Interviewer: What is the target, and where does the binder sit?

Designer: It is a DUF4440 domain-containing protein from Actinomycetota. The site combines hydrophobic strand surfaces with flanking loops and helices. All structures and binding effects here are computed, and would need experiments to confirm them.

Interviewer: The target sequence is: MGEPDRDAALLIAEQRLQEAQRNGDVAELDRLLDDRLVAIGPDGTRFSKADDLEGYRSGGSVVDELTQESLESLVVGTTGVTFVVCRVTGRFGGVPLTARLRYTRTWAFGADVGWRIVAAQLTVVG

The starting minibinder, 63 residues long, is: SKLIGMEVTYRINSPERLAEFERLVEELKAADSEEERARISDEIRALVGEGDEYEIIVLPPIV

Backbone model:
């Protein structure tokens, strides 16, 4: 797949991720998240793919609404970055949340598997 | 499920309610179960009065 095709595939992968989050679709999240994923929360706390998936499996992460407010992307070779602001409403660990979250997601492209997220950092914007 | 973190911002207009609010927030952060966190969240909502403001932002493990 050439680089222009990878650009289009990255935008599709980002939308697949957000739809999977809306639906709590663990199988799709498992395909989109690299096993080596390291994520950094707004307080600097690290969490893993296993933490993400367990939240959905257990019912501890429930997304009621997820609305993309902005999206920018960058592809350099087989590295992709999405910069996203989403408004989220849901319930996490038994606690309701309504917030705007800004993400930087770093993706790696594999010929057989497509784009998978290898790193992410999020912060609260409002 | 385990929360990764929690940030709380607030303005509580009564010294008595402020003290109880802060105690409940510490209990919320220390809670080990979703049921307990939901109960404490309800107690916080019931405690606050007109003119009070608060926002609890959980830092969920979602990429």
């Amino acid at each position: 797949m050439g680089e222009p095709d990878r650009d289009a595939a990255l935008l599709i992968a980002e939308q697949r991720l957000q739809e999977a989050q809306r639906n709590g679709d663990v199988a799709e999240l498992d395909r989109l998240l690299d096993d080596r994923l390291v994520a950094i929360g707004p307080d600097g706390t690290r969490f893993s793919k296993a933490d993400d998936l367990e939240g959905y499996r257990s019912g501890g992460s429930v997304v009621d609404e997820l609305t993309q407010e902005s999206l920018e992307s960058l592809v350099v070779g087989t590295t992709g970055v999405t910069f996203v602001v989403c408004r989220v409403t849901g319930r996490f660990g038994g606690v309701p949340l309504t917030a705007r979250l800004r993400y930087t997601r770093t993706w790696a492209f594999g010929a057989d598997v497509g784009w998978r997220i290898v790193a992410a950092q999020l912060t609260v914007v409002g | 499920s385990k929360l990764i973190g929690m940030e709380v911002t607030y303005r509580i207009n009564s010294p008595e309610r402020l003290a109880e609010f802060e105690r409940l927030v510490e209990e919320l952060k220390a809670a080990d179960s979703e049921e307990e966190r939901a109960r404490i969240s309800d107690e916080i909502r019931a405690l606050v009065g007109e003119g009070d403001e608060y926002e609890i932002i959980v830092l969920p493990p979602i990429v």

What happens with L3V/P61L/V63F?

Designer: It scores below the starting design. Binder L3 has no steady contact, but in the tail P61 lies against target F47 and D51, and V63 nestles by L33, L37 and F47. The variant cannot be placed reliably, so crowding by phenylalanine is only a guess.

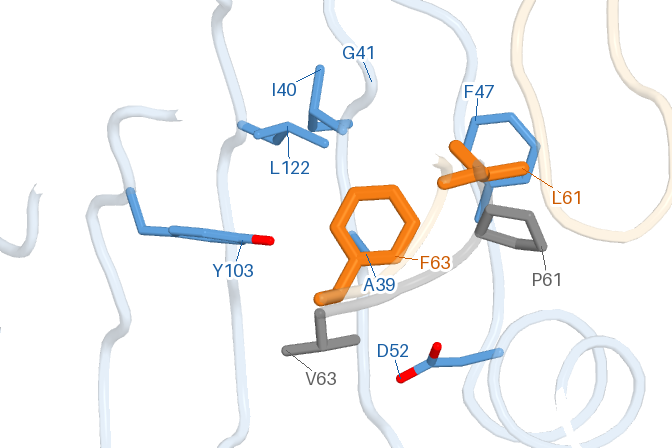
V63F/P61L near target F47 and D52, with old side chains gray, new ones orange and target residues blue. The close-ups each come from a single predicted structure, whose polar contacts are dashed; the text goes by what most predictions agree on, which may be fewer bonds.

Interviewer: And V58G/L59W?

Designer: Predicted affinity falls. On the binder's second strand, V58 meets target F92 and V95, while L59 meets P42 and D43. Glycine could loosen the strand and tryptophan could be too bulky, but no dependable pose emerges to tell.

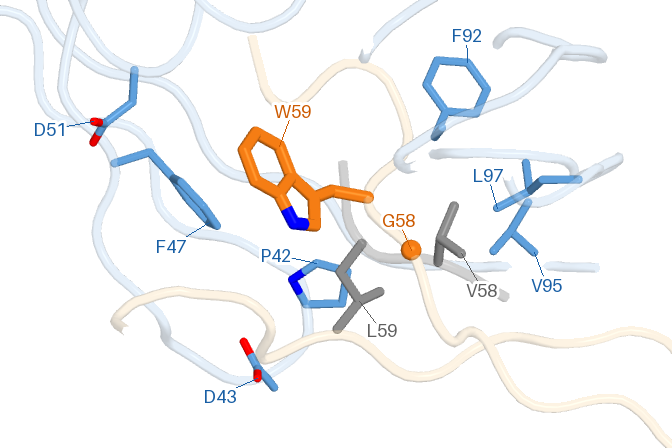
V58G/L59W beside target P42, D43, F92 and V95.

Interviewer: What does I4K do?

Designer: The modelled interface deteriorates. Binder I4, on the first strand, rests on target T45 and F47. The variant's placement is uncertain, though a charged lysine plausibly suits that patch less than a hydrophobic side chain does.

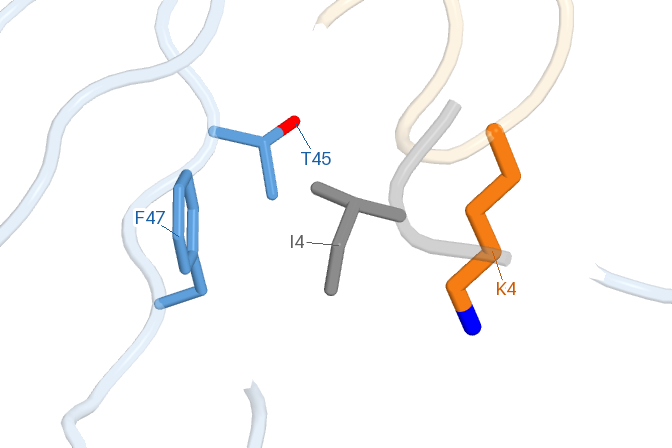
I4K overlaid on the earlier pose, with target T45 and F47.

Interviewer: How about L59I/P60M?

Designer: This scores below the parent sequence, still the starting design. Binder L59 normally touches target P42 and D43, and P60 touches F92 and L97. Losing proline may make the tail floppier, but there is no trustworthy pose, and either edit could be responsible.

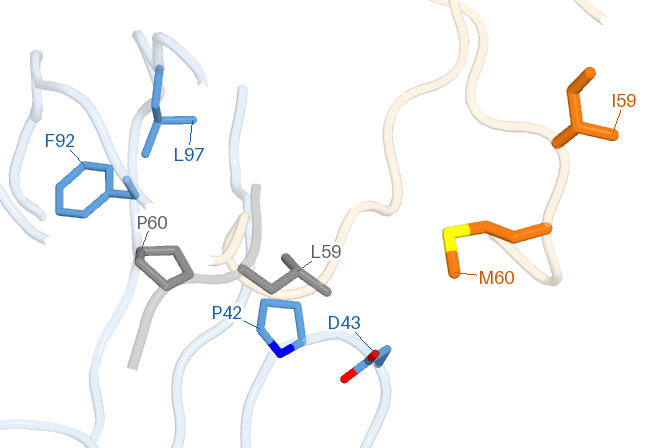
L59I/P60M overlaid on the earlier pose, with target P42, D43, F92 and L97.

Interviewer: What comes of E34A?

Designer: Predicted affinity is about the same, and the edit is not kept. On the binder's second helix, alanine touches target G93 just as glutamate does, suggesting that the charge contributes little.

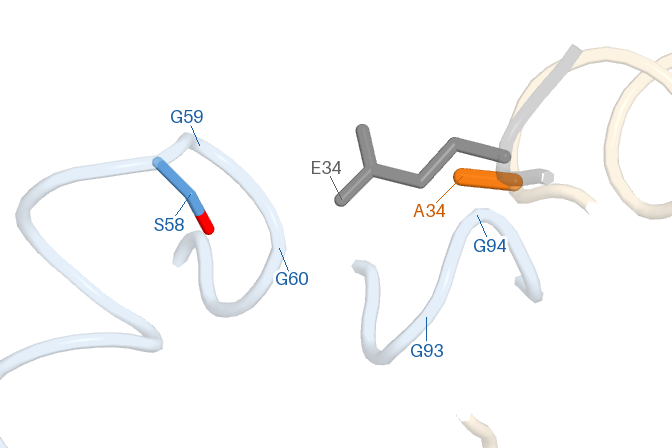
E34A facing target S58, G60 and G93.

Interviewer: And V58E/P60Y/V63L?

Designer: Predicted affinity falls, with no reliable pose. In the parent sequence, V58 and P60 share target F92, and binder V63 sits by L33 and L37. A charge against hydrophobic surface, a freer tail or a poorer terminal fit could each contribute.

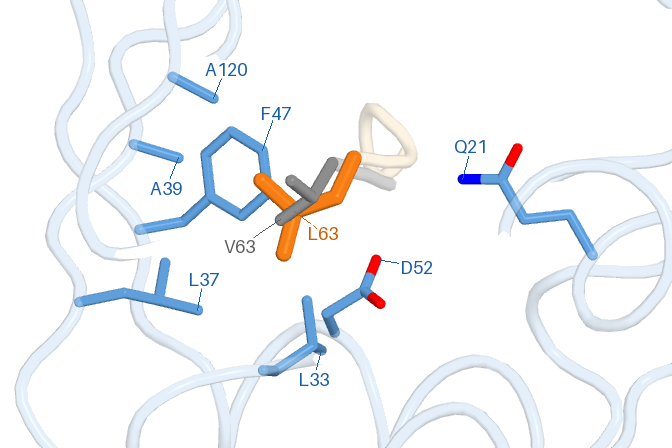
V63L among target L33, L37, F47 and D52.

Interviewer: What about P61Y/V63I?

Designer: The modelled interface improves, and this becomes the parent sequence. The pose shifts. Where proline met target F47 and D51, Y61 reaches G41, P42 and F47 and hydrogen-bonds to D43 and T45. Binder I63 keeps backbone bonds to target Q21 and D52, loses the one to R105, and adds contact with A39. Fuller packing may help, though neither edit is isolated.

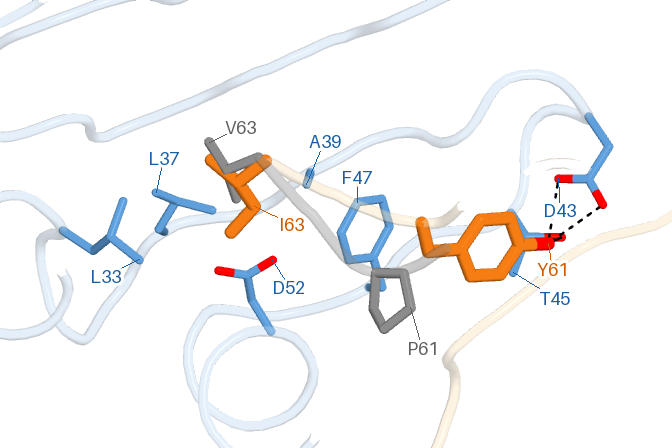
P61Y/V63I with target A39, D43, T45 and F47.

Interviewer: How does P60N fare?

Designer: It scores far below the new parent sequence. Binder P60 lies against target F92, L97 and L101. Asparagine is polar and less constrained, which probably suits this hydrophobic surface poorly, although the variant's pose is unresolved.

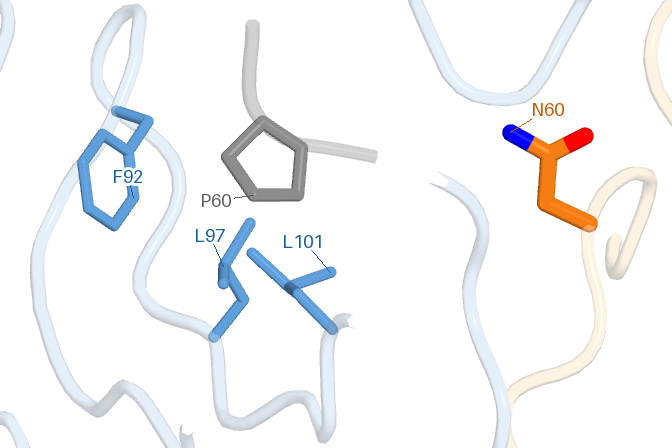
P60N overlaid on the earlier pose, with target F92, L97 and L101.

Interviewer: And E7R/E34I/I62F?

Designer: Predicted affinity rises, and all three edits carry forward. Binder I62 touched target V88 and F92; phenylalanine spreads across Q21, Y56, V63, L66, F92 and L101, keeping the backbone bond to Y103. Binder position 34 moves from target G94 to G60 and G93, while position 7 still only grazes P42. The ring filling a hydrophobic pocket is a plausible explanation, but this trial cannot apportion credit.

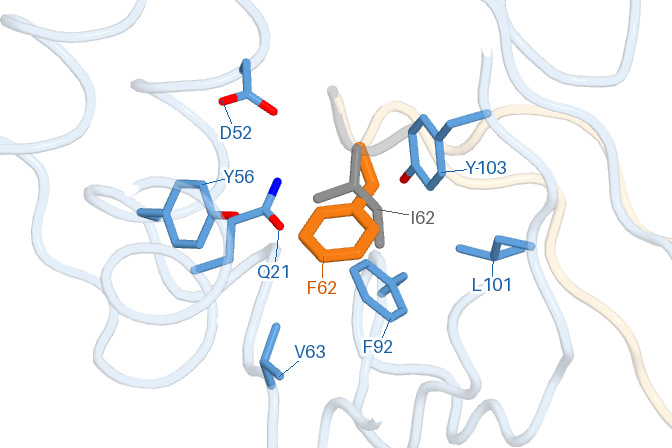
I62F among target Y56, V63, F92, L101 and Y103.

Interviewer: What does G5Y do?

Designer: The modelled interface improves greatly, giving a new parent sequence. Glycine, on the binder's first strand, only skimmed target D43. Tyrosine lies against P42 and V124, apparently covering unused hydrophobic surface. Binder I4 also gains target P42 and T45, and binder I57 gains A99, so the ring may help seat both strands.

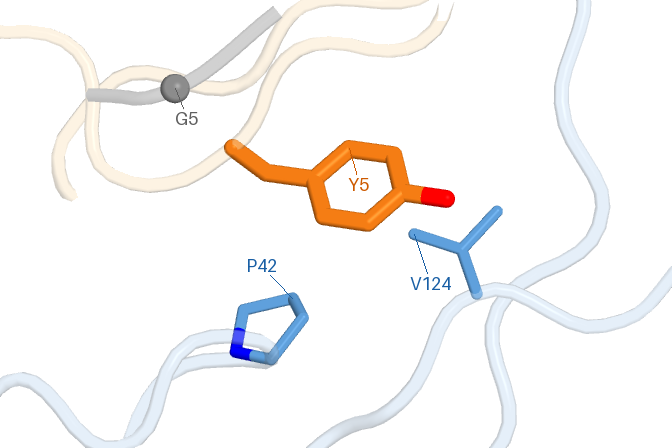
G5Y with target P42 and V124.

Interviewer: What happens with R7S/S41D?

Designer: Predicted affinity falls sharply. In the parent sequence, R7 now hydrogen-bonds to the backbone of target G126, whereas serine makes no lasting contact. On the binder's second helix, S41 scarcely reached target V95 and P96, and aspartate presses on V95. Both the lost bond and a charge beside valine may be costly.

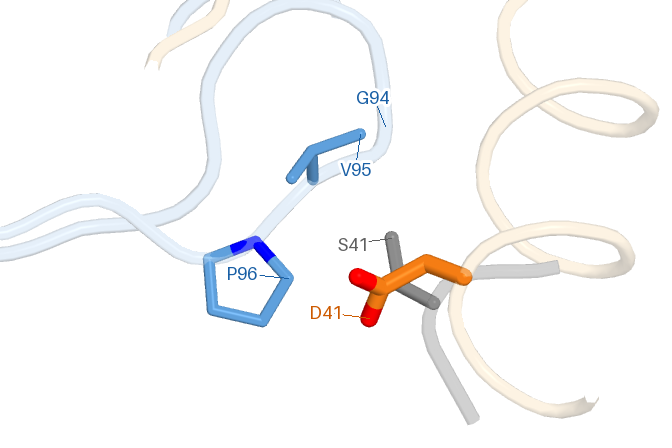
S41D beside target G94, V95 and P96.

Interviewer: And F62I alone?

Designer: It scores far below the parent sequence. Isoleucine keeps target Y56, F92 and L101 and makes a backbone bond to Y103, but misses target S61 and V63. Binder I4 also loses P42, T45 and F47. This isolates the advantage of phenylalanine over isoleucine here, which probably comes from its reach.

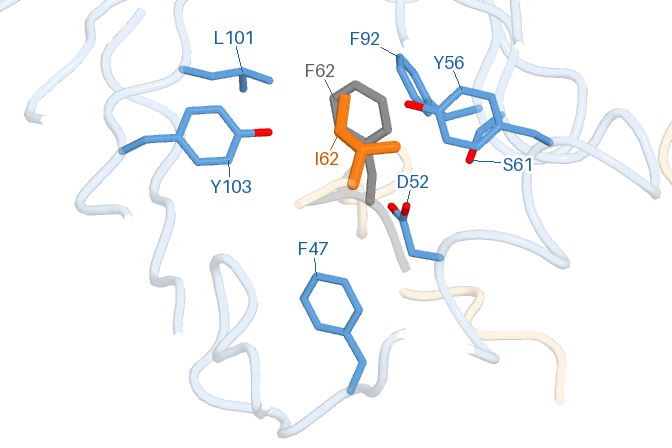
F62I with target Y56, S61, F92 and L101.

Interviewer: How about I34N/Y61L/F62W?

Designer: The modelled interface deteriorates badly. Binder N34 keeps target G93 but loses S58 and G60. Binder L61 meets F47 and D51, as Y61 does in the current parent sequence. Tryptophan trades target S61 for V88 and hydrogen-bonds to Y56. These contacts do not clearly explain so large a drop.

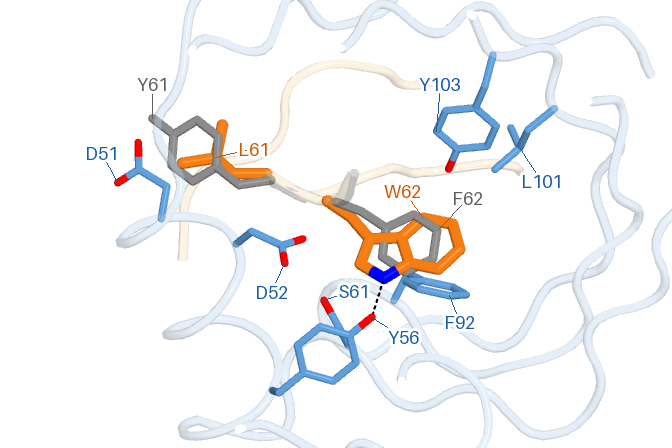
Y61L/F62W near target D51, Y56, F92 and L101.

Interviewer: What comes of Y61G/F62M/I63V?

Designer: It scores about level with the parent sequence, which stays. Glycine only brushes target F47 and D51, methionine keeps Y56 and F92 but loses the rest of the ring's packing, and valine retains backbone bonds to Q21 and D52. Meanwhile, binder K2 gains a salt bridge to target D51 and a hydrogen bond to the backbone of R46, which may offset the losses.

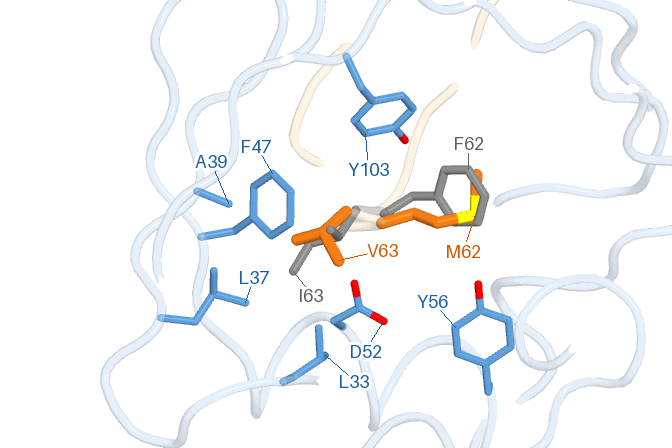
F62M/I63V with target L37, F47, D52 and Y56.

Interviewer: And Y5F/P60N/F62M?

Designer: Predicted affinity falls steeply. Binder F5 still covers target P42 and V124, but N60 leaves F92 to bond with the backbone of target G60. Methionine again covers less than phenylalanine, and binder I4 loses its packing. The earlier result with P60N alone makes that edit a suspect.

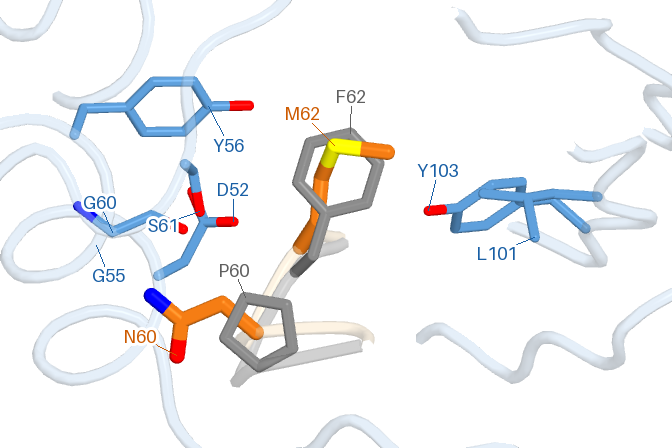
P60N/F62M near target Y56, G60 and Y103.

Interviewer: What about E55I/F62I?

Designer: This pair scores far below the parent sequence. Binder E55, on the second strand, hardly meets target T98, and its replacement finds no steady partner. Binder I62 loses target Y56, S61 and V63, and binder I4 again disengages. Given its result alone, F62I could account for the drop.

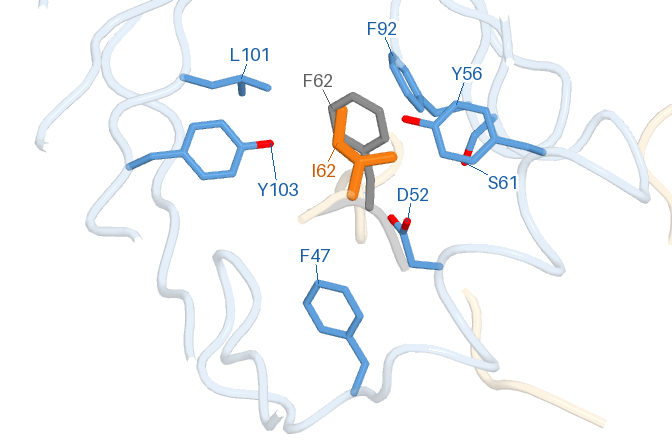
F62I beside target Y56, F92, L101 and Y103.

Interviewer: How does Y5S/I34V/V58S fare?

Designer: The modelled interface deteriorates markedly. Binder S5 hydrogen-bonds to target D43 but gives up P42 and V124. Binder V34 keeps only G60, S58 still touches V95, and I4 loses its patch on the target. The new polar bond seems unable to replace the lost packing.

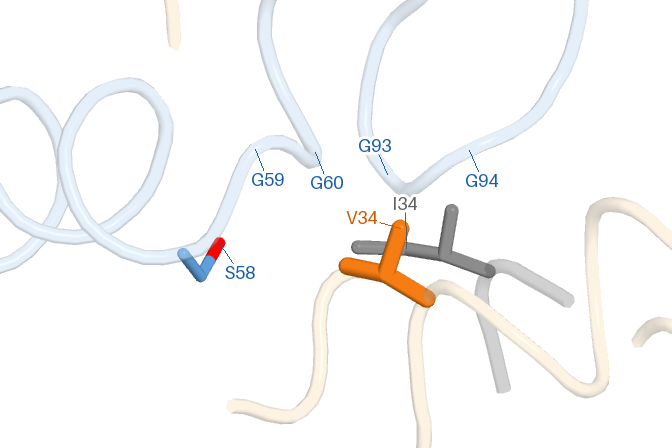
I34V facing target S58, G60 and G93.

Interviewer: And Y5Q/R7V/S41D?

Designer: Predicted affinity falls a long way. Binder Q5 leaves target P42 and V124 and merely grazes D43, V7 loses the bond to G126, and D41 meets P96. Binder I4 comes away too. A weakened hold by the first strand is a likely reason, though S41D may contribute.

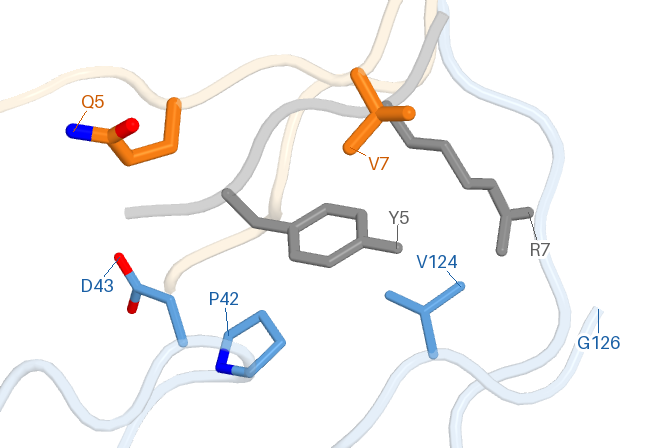
Y5Q/R7V with target P42, D43, V124 and G126.

Interviewer: Which design comes out best overall?

Designer: The one carrying G5Y/E7R/E34I/P61Y/I62F/V63I. It scores far above the start, and its interface is predicted with confidence.

Its sequence is: SKLIYMRVTYRINSPERLAEFERLVEELKAADSIEERARISDEIRALVGEGDEYEIIVLPYFI

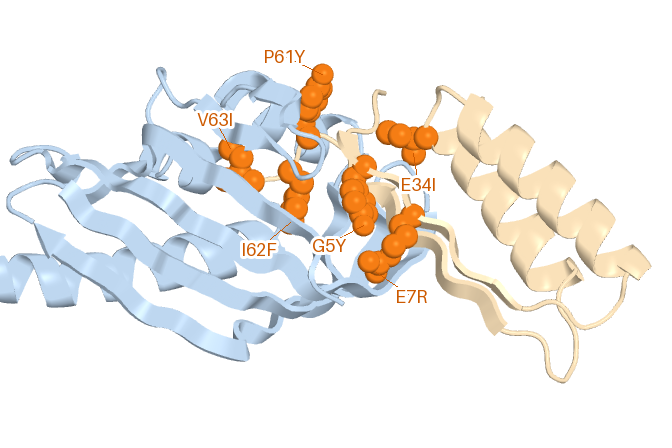
The whole final complex, with the target pale blue, the binder pale orange and side chains changed from the start as orange spheres.

Interviewer: So what does this target want from a binder?

Designer: The predictions favor hydrophobic coverage from both the first strand and the tail. On that strand, they favor isoleucine at position 4 against target P42, T45 and F47, and tyrosine at 5 across P42 and V124. Arginine at 7, reaching target G126, and isoleucine at helix position 34, by target G60 and G93, may help, though neither is isolated.

In the tail, they favor proline at 60 against target F92, and phenylalanine at 62 among target Y56, V63, F92 and L101. Binder position 63 suits isoleucine or valine near target L37 and F47, with its backbone bonded to Q21 and D52. Tyrosine at 61 is less clearly needed, since a variant with glycine there and methionine at 62 holds level as contacts form elsewhere.

The clearest things to avoid are lysine at 4, glycine at 5, asparagine at 60 and isoleucine at 62. Serine or glutamine at 5, aspartate at 41 and tryptophan at 62 also look unfavorable, but that evidence comes only from combined edits.